# Mutating a nanobody against a Pseudonocardia heavy-metal-associated domain

The starting design was a 116-residue nanobody that the modelling could not place on its target with any confidence. That target is a heavy-metal-associated domain-containing protein from Pseudonocardia, possibly just one domain of it. All structures and outcomes here are computed predictions, not measurements.

Target sequence: MRTMESRPAFGIVRTELAVVGMNCTSCARHVETALVTLGDVTADVDIVSATAAVTHPATLPVADLVAAIEDAGYVVVGEGAGALGAALPEAG

Starting nanobody: EVKLVESGGGLVQPGGSLRLSCAASGSVSSIYVMGWYRQTPGKQRDLVADIDDDGDTFYGDSVKGRFTISRDNTKNTVYLQMNSLKPEDTAVYYCYGITTEKTAYWGQGTQVTVSS

Modelled complex:
């Protein structure tokens, strides 16, 4: 496997985002579509947990993932594993 | 491997209509979603519309009510009926397909120009 491309192909990372506004089955698909079409991105979107688990190149900033989701009409409220169900609840 | 071929672009007057087609070939049984993005020079791309294999549709806010997406699974073809076209709809329209393995495939694009 050889590539002479100028952009780096190193560093695949997984980012988990908390996404609100997904109230239907097709909503998860729309978030997935917005992410996958960025290129070199795969996404697993779960309505029940309100999360998007995104596997992407390290060279693709998380801000671009967030922008893609928000351009699709949803709101990103957190980053990191299980942000909505994180160990750091608002009320403590 | 999936190949997507768009057709139906062109020049149209404001208020006019166009119908885009995108035919998929290759490993088409794995295609779960088909749809369109568009790219206007100097702007971020817009998700125009897509449709899944159950017939669920999504439309971008700027085209809702004016554009209609439909799919013929027997021909592995998706159609975008564009009505009430505005100069702001001028863009290259790219067909895309997403497989059940979450891989995206793209067509080469078709130019739509709305000009008085």
């Amino acid at each position: 496997m050889r590539t002479m491309e100028s952009r780096p192909a190193f560093g695949i990372v997984r980012t988990e985002l908390a996404v609100v506004g997904m109230n239907c089955t097709s909503c998860a698909r729309h978030v997935e579509t917005a992410l996958v079409t960025l290129g070199d991105v795969t996404a697993d979107v779960d309505i029940v947990s309100a999360t998007a688990a995104v596997t992407h190149p390290a060279t693709l900033p998380v801000a671009d993932l967030v922008a893609a989701i928000e351009d699709a009409g949803y709101v990103v409220v957190g980053e990191g594993a299980g942000a909505l169900g994180a160990a750091l609840p608002e009320a403590g | 491997e999936v190949k997507l071929v768009e057709s139906g672009g062109g020049l149209v007057q404001p208020g006019g209509s166009l119908r885009l087609s995108c035919a998929a070939s290759g490993s088409v049984s794995s295609i779960y979603v088909m749809g369109w993005y568009r790219q206007t020079p100097g702007k971020q791309r817009d998700l125009v519309a897509d449709i899944d294999d159950d017939g669920d549709t999504f439309y971008g806010d700027s085209v809702k009510g004016r554009f209609t997406i439909s799919r013929d699974n027997t021909k592995n073809t998706v159609y975008l009926q564009m009505n009430s076209l505005k100069p702001e709809d001028t863009a290259v329209y790219y067909c895309y397909g997403i497989t059940t393995e979450k891989t995206a495939y793209w067509g080469q694009g078709t130019q739509v120009t709305v000009s008085s």

Numbering runs sequentially along each chain, not by an antibody scheme. Mutations are always in the nanobody, and each round was built on and compared with the best design so far.

## Round 1: Asp56→Tyr

Asp56→Tyr loosened the predicted hold on the target. It replaced a small CDR2 acid with an aromatic ring, but neither version had a reliable pose to explain the difference.

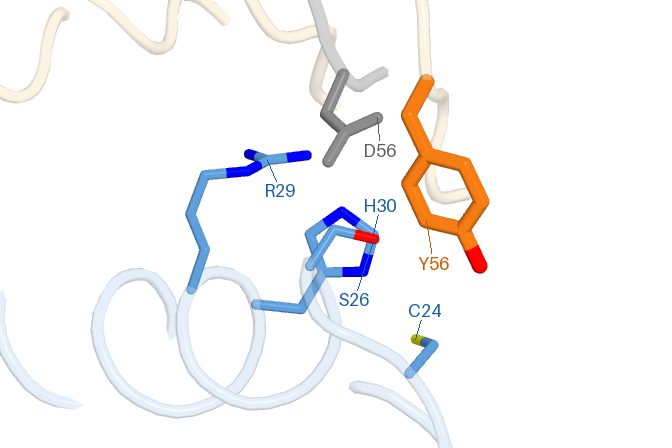
Asp56→Tyr with target Cys24, Ser26, Arg29 and His30, showing the old side chain in gray, the new in orange and target residues in blue. Throughout, dashed lines are the polar contacts of just the one model drawn; a bond that most other predictions lack is treated as absent in the text.

## Round 2: Lys102→Arg

Lys102→Arg produced weaker predicted binding. The CDR3 position kept its positive charge, and the nanobody's placement remained uncertain, so the starting design stayed.

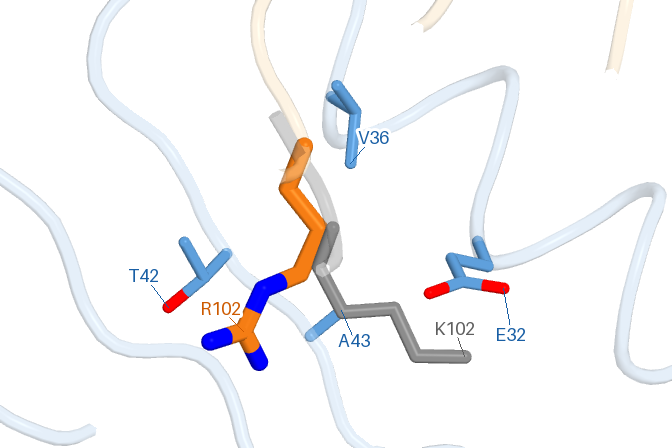
Lys102→Arg with target Glu32, Val36, Thr42 and Ala43.

## Round 3: Tyr32→His and Asp50→Pro

Tyr32→His with Asp50→Pro came out as a predicted loss. CDR1 received a smaller ring and CDR2 traded a charge for a rigid backbone. No convincing pose emerged, and the two effects could not be separated.

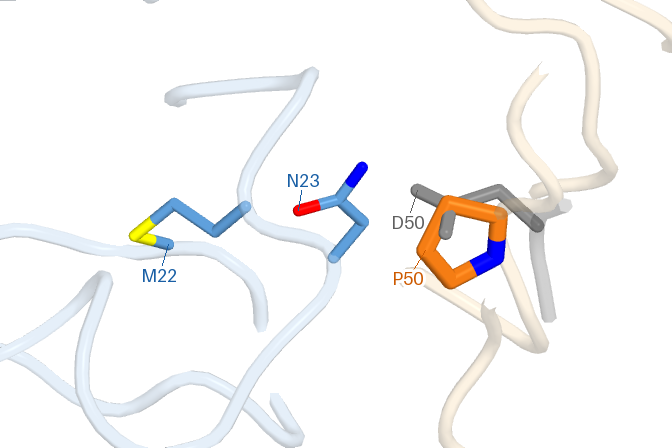
Asp50→Pro with target Met22 and Asn23, the old binder laid onto the new pose.

## Round 4: Phe58→Gly

After Phe58→Gly, the complex was predicted to form less readily. Glycine removed a CDR2 ring and added flexibility, though there were no dependable contacts to interpret.

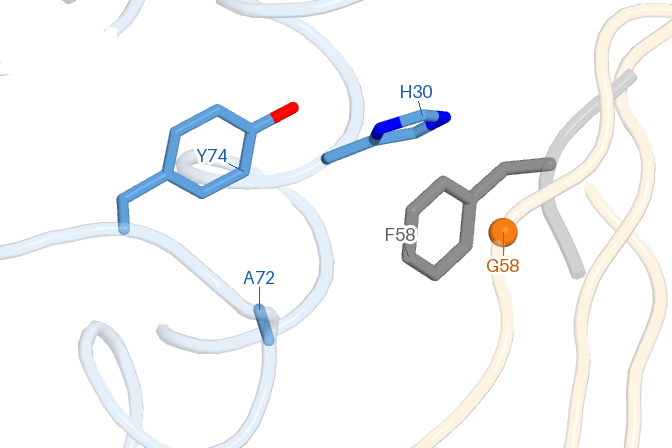
Phe58→Gly with target His30, Ala72 and Tyr74.

## Round 5: Asp52→Glu

Asp52→Glu gave a looser modelled grip. Lengthening this CDR2 acid by one carbon left the placement unresolved, and the starting design remained the best so far.

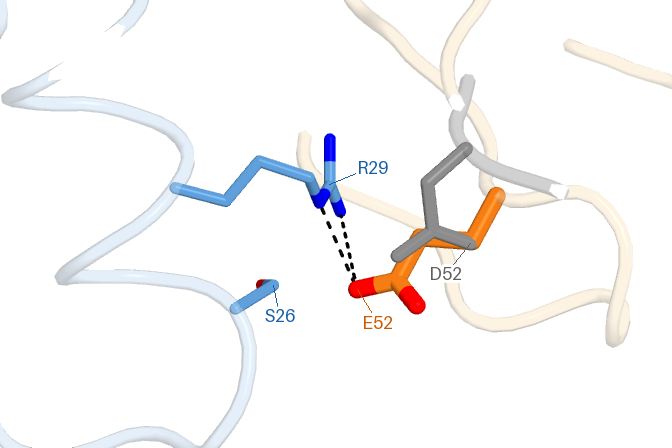
Asp52→Glu with target Ser26 and Arg29.

## Round 6: Thr57→Asp and Tyr96→Phe

Thr57→Asp with Tyr96→Phe produced much tighter predicted binding, and both were carried forward. The nanobody now had a confident pose, with Phe96 in CDR3 resting against Thr33 and Thr37 of a target helix. Asp57 in CDR2 made no consistent contact with the target.

Phenylalanine is tyrosine without the hydroxyl, which may suit a snug fit against threonine methyl groups. This round alone could not divide the credit between the mutations.

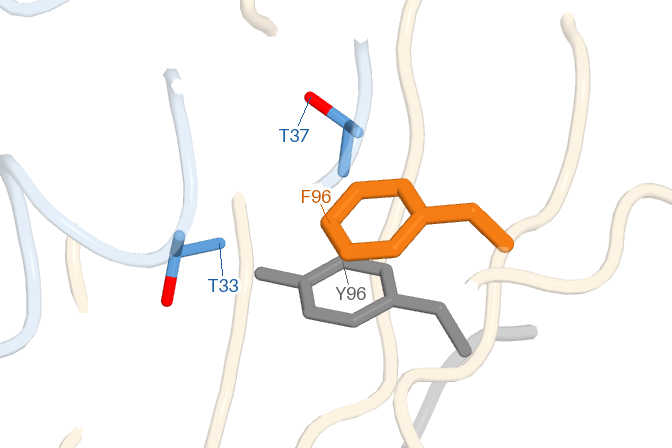
Tyr96→Phe with target Thr33 and Thr37.

## Round 7: Lys102→Arg

This time Lys102→Arg was a predicted gain, and it was kept. Like lysine, arginine lay against target Glu32 and Val36 and formed a salt bridge with Glu32. Elsewhere, binder Asp56 gained a hydrogen bond to target His30, while binder Tyr32 lost one to target Glu32.

Arginine's broad guanidinium group may pair better with the carboxylate, although its unchanged partners leave that open. The same mutation had fared worse in round 2, so its value evidently depended on the rest of the design.

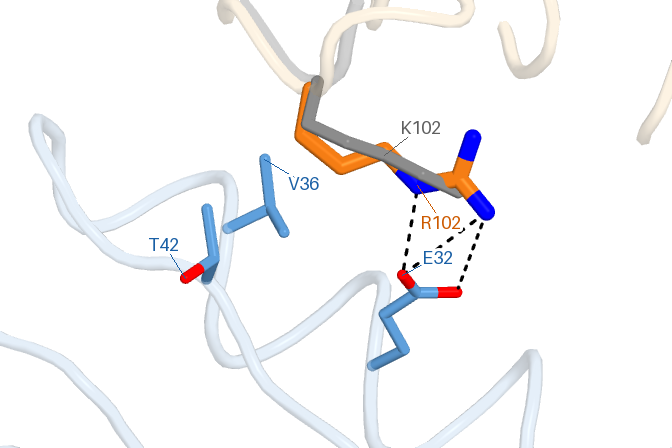
Lys102→Arg with target Glu32, Val36 and Thr42.

## Round 8: Asp50→His

With Asp50→His, the complex was predicted to form far less readily, and the pose became uncertain. Asp50 had formed a salt bridge with target Arg29, which a bulkier, mostly neutral histidine would be unlikely to replace.

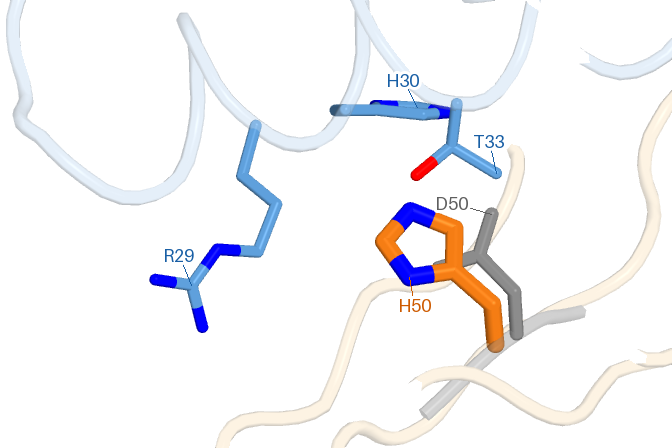
Asp50→His with target Arg29, His30 and Thr33.

## Round 9: Tyr32→Glu and Ala104→Lys

Tyr32→Glu with Ala104→Lys greatly loosened the predicted hold and left no reliable pose. Binder Tyr32 had leaned on target Arg29, while Ala104 in CDR3 had only grazed target Val36 and Thr37. Losing the ring, crowding the helix with lysine, or both could have been responsible.

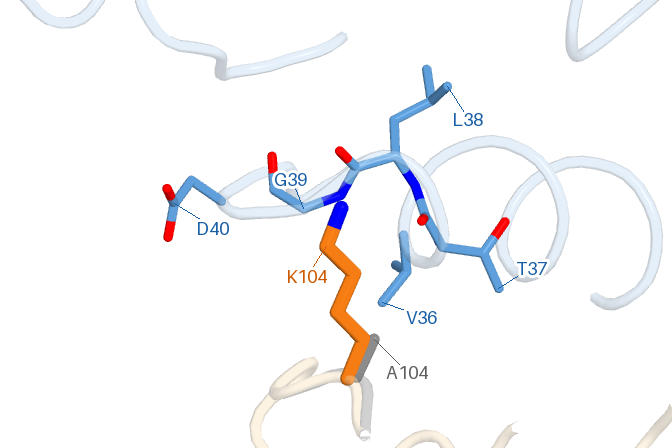
Ala104→Lys with target Val36, Thr37, Leu38, Gly39 and Asp40, the variant laid onto the earlier pose.

## Round 10: Phe96→Arg and Arg102→Asn

Phe96→Arg with Arg102→Asn produced much weaker predicted binding, with no settled placement. The first put a charge where a ring had covered target Thr33 and Thr37. The second removed the positive partner of target Glu32. Either might have been enough.

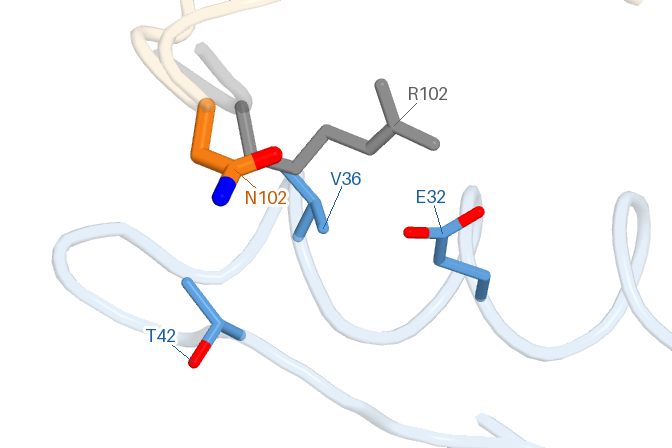
Arg102→Asn with target Glu32, Val36 and Thr42, the variant laid onto the earlier pose.

## Round 11: Asp56→Tyr

Asp56→Tyr, retried on the best design so far, was a large predicted loss. Asp56 had hydrogen-bonded to target Ser26 and His30, and engaged Arg29 through both a salt bridge and its own backbone. Tyrosine is uncharged and probably too large for that arrangement, and the confident pose disappeared.

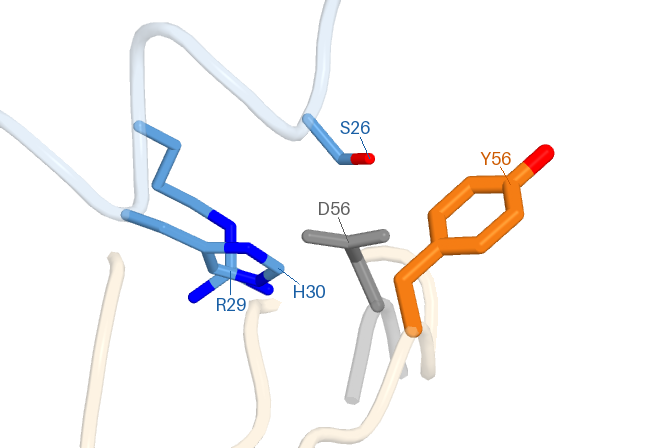
Asp56→Tyr with target Ser26, Arg29 and His30.

## Round 12: Arg102→Tyr

After Arg102→Tyr, the complex was expected to form far less readily, and its geometry was unresolved. Tyrosine could in principle cover target Val36, but it cannot form a salt bridge with Glu32, suggesting that packing alone was insufficient here.

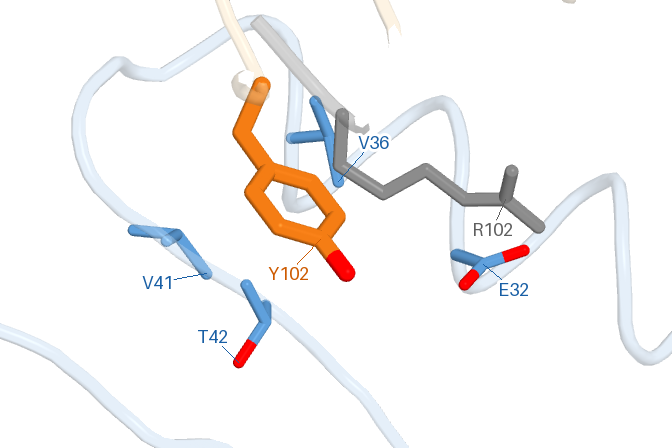
Arg102→Tyr with target Glu32, Val36, Val41 and Thr42.

## Round 13: Asp56→Gln and Arg102→Tyr

Asp56→Gln with Arg102→Tyr left the modelled grip much looser and the pose uncertain. These mutations removed the charges facing target Arg29 and Glu32, respectively. Since Arg102→Tyr had already been very costly alone, the round said little about glutamine.

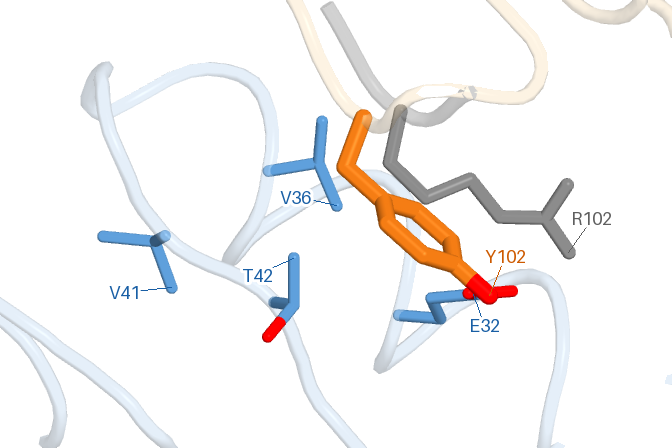
Arg102→Tyr with target Glu32, Val36, Val41 and Thr42, the variant laid onto the earlier pose.

## Round 14: Asp50→Asn

Asp50→Asn produced far weaker predicted binding, without a dependable pose. Asparagine nearly matches aspartate in size and can still hydrogen-bond, but it is neutral. Together with the histidine result, this pointed to the charge facing target Arg29 as the important feature.

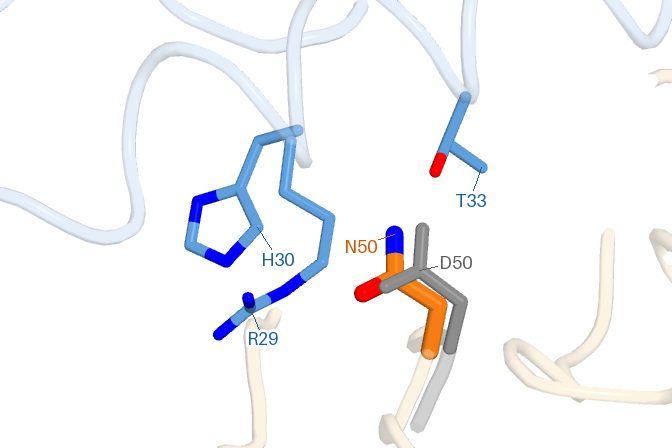
Asp50→Asn with target Arg29, His30 and Thr33.

## Round 15: Phe96→Tyr

Phe96→Tyr came out as a large predicted loss. The restored tyrosine still touched target Thr33 but no longer Thr37. In the binder's framework, Arg45 stopped packing against target Thr37, and Leu47 lost both its backbone hydrogen bond to target Asp71 and its contact with Ala72. Binder Val33 newly touched target Arg29.

The extra hydroxyl apparently shifted how the nanobody sat. Because Asp57 stayed in place, this reversal showed that Phe96 mattered in its own right.

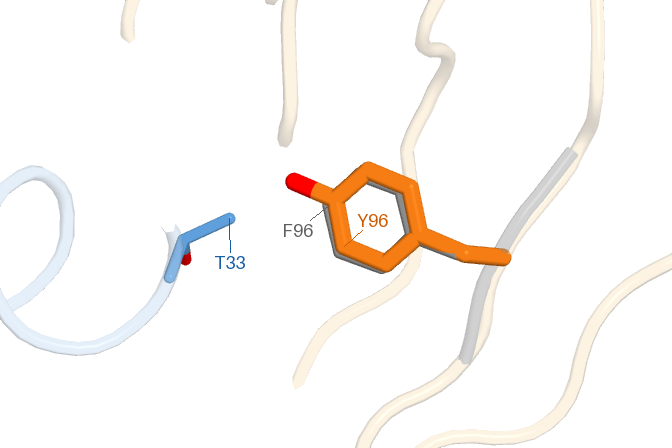
Phe96→Tyr with target Thr33, the old binder laid onto the new pose.

## Round 16: Asp56→Pro

With Asp56→Pro, the complex was predicted to form much less readily and could not be placed reliably. Proline constrains the loop and, like tyrosine, lacks the carboxylate that probably held the contacts with target Ser26, Arg29 and His30 together.

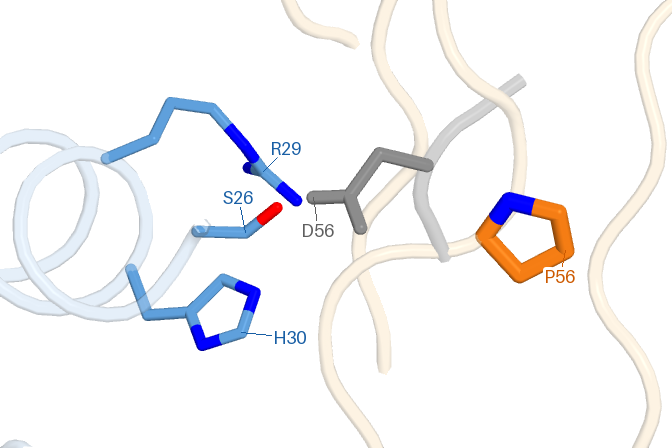
Asp56→Pro with target Ser26, Arg29 and His30, the variant laid onto the earlier pose.

## Round 17: Phe58→Asp

Phe58→Asp sharply loosened the predicted hold, leaving no trustworthy pose. The phenyl ring had nestled against target His30, Ala72 and Tyr74. A short, charged side chain would cover little of that patch and be costly to bury.

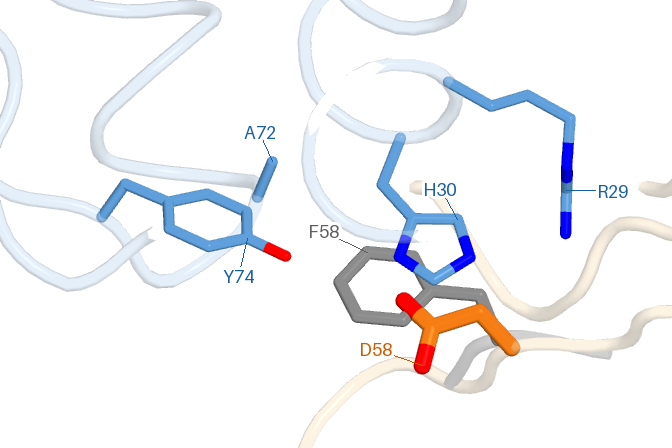
Phe58→Asp with target Arg29, His30, Ala72 and Tyr74.

## Round 18: Arg102→His

Arg102→His produced much weaker predicted binding, and the placement again became uncertain. Histidine is shorter and usually uncharged, so it probably could not both reach across target Val36 and pair with Glu32.

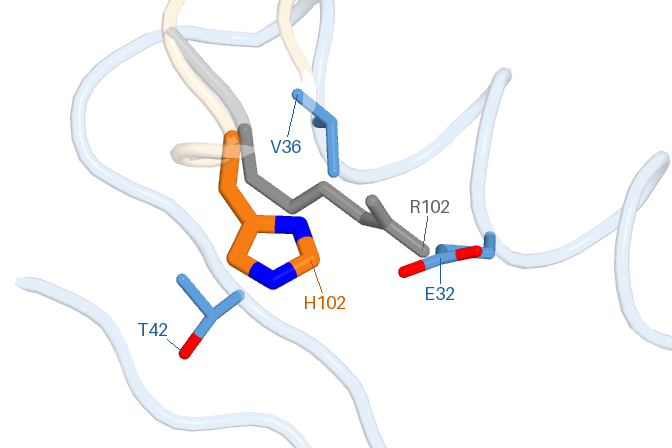
Arg102→His with target Glu32, Val36 and Thr42.

## Round 19: Phe58→His

Phe58→His was a predicted gain and was kept. Histidine preserved the packing against target His30 and Ala72, gave up the contact with Tyr74, and added a hydrogen bond to the backbone of Ala72. Given the glycine and aspartate results, this position seemed to favor a ring, especially one that could also hydrogen-bond.

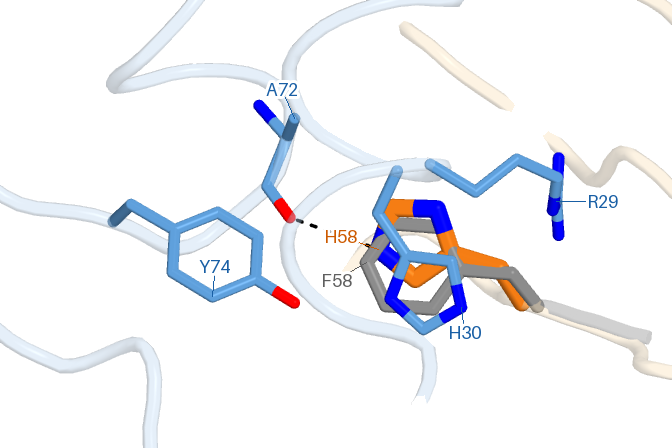
Phe58→His with target Arg29, His30, Ala72 and Tyr74.

## The resulting design

The overall best design carried Thr57→Asp, Phe58→His, Tyr96→Phe and Lys102→Arg. It had a confidently modelled interface and was predicted to bind far better than the start.

Final nanobody: EVKLVESGGGLVQPGGSLRLSCAASGSVSSIYVMGWYRQTPGKQRDLVADIDDDGDDHYGDSVKGRFTISRDNTKNTVYLQMNSLKPEDTAVYYCFGITTERTAYWGQGTQVTVSS

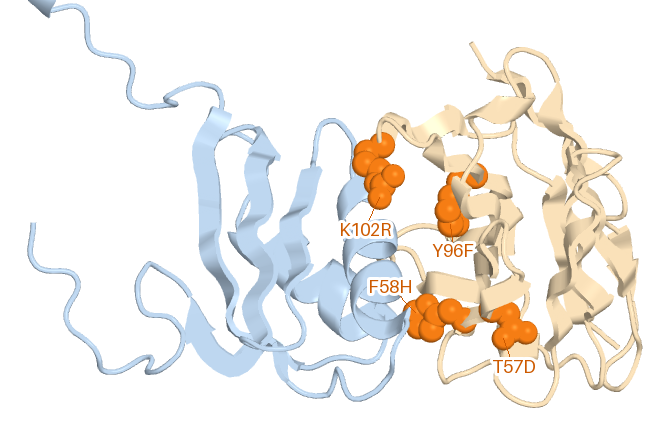
The whole final complex, with the target in pale blue, the binder in pale orange and side chains that differ from the start as orange spheres.

## What this target wants from a binder

The predictions favor a binder that lies along the target helix from Ser26 to Leu38 and reaches across to Asp71 and Ala72. Target Arg29 calls for acidic partners, supplied by binder Asp50, Asp52 and Asp56, with binder Tyr32 packed against it. Target Glu32 favors a long, positive side chain at binder position 102, preferably arginine in this pose.

The target's Thr33, Val36 and Thr37 patch suits nonpolar cover from binder Phe96 and Ile98, while target His30 and Ala72 suit a hydrogen-bonding ring at position 58. The framework contributes too: binder Tyr37, Arg45 and Trp106 gather around target Thr37, and Leu47 meets Asp71 and Ala72, although none of these was mutated. Binder Asp46 sits near the like-charged target Asp71, a possible repulsion that went untested.

The predictions argue against removing the charge at binder position 50, 56 or 102, adding a hydroxyl to the ring at 96, or giving up the ring at 58.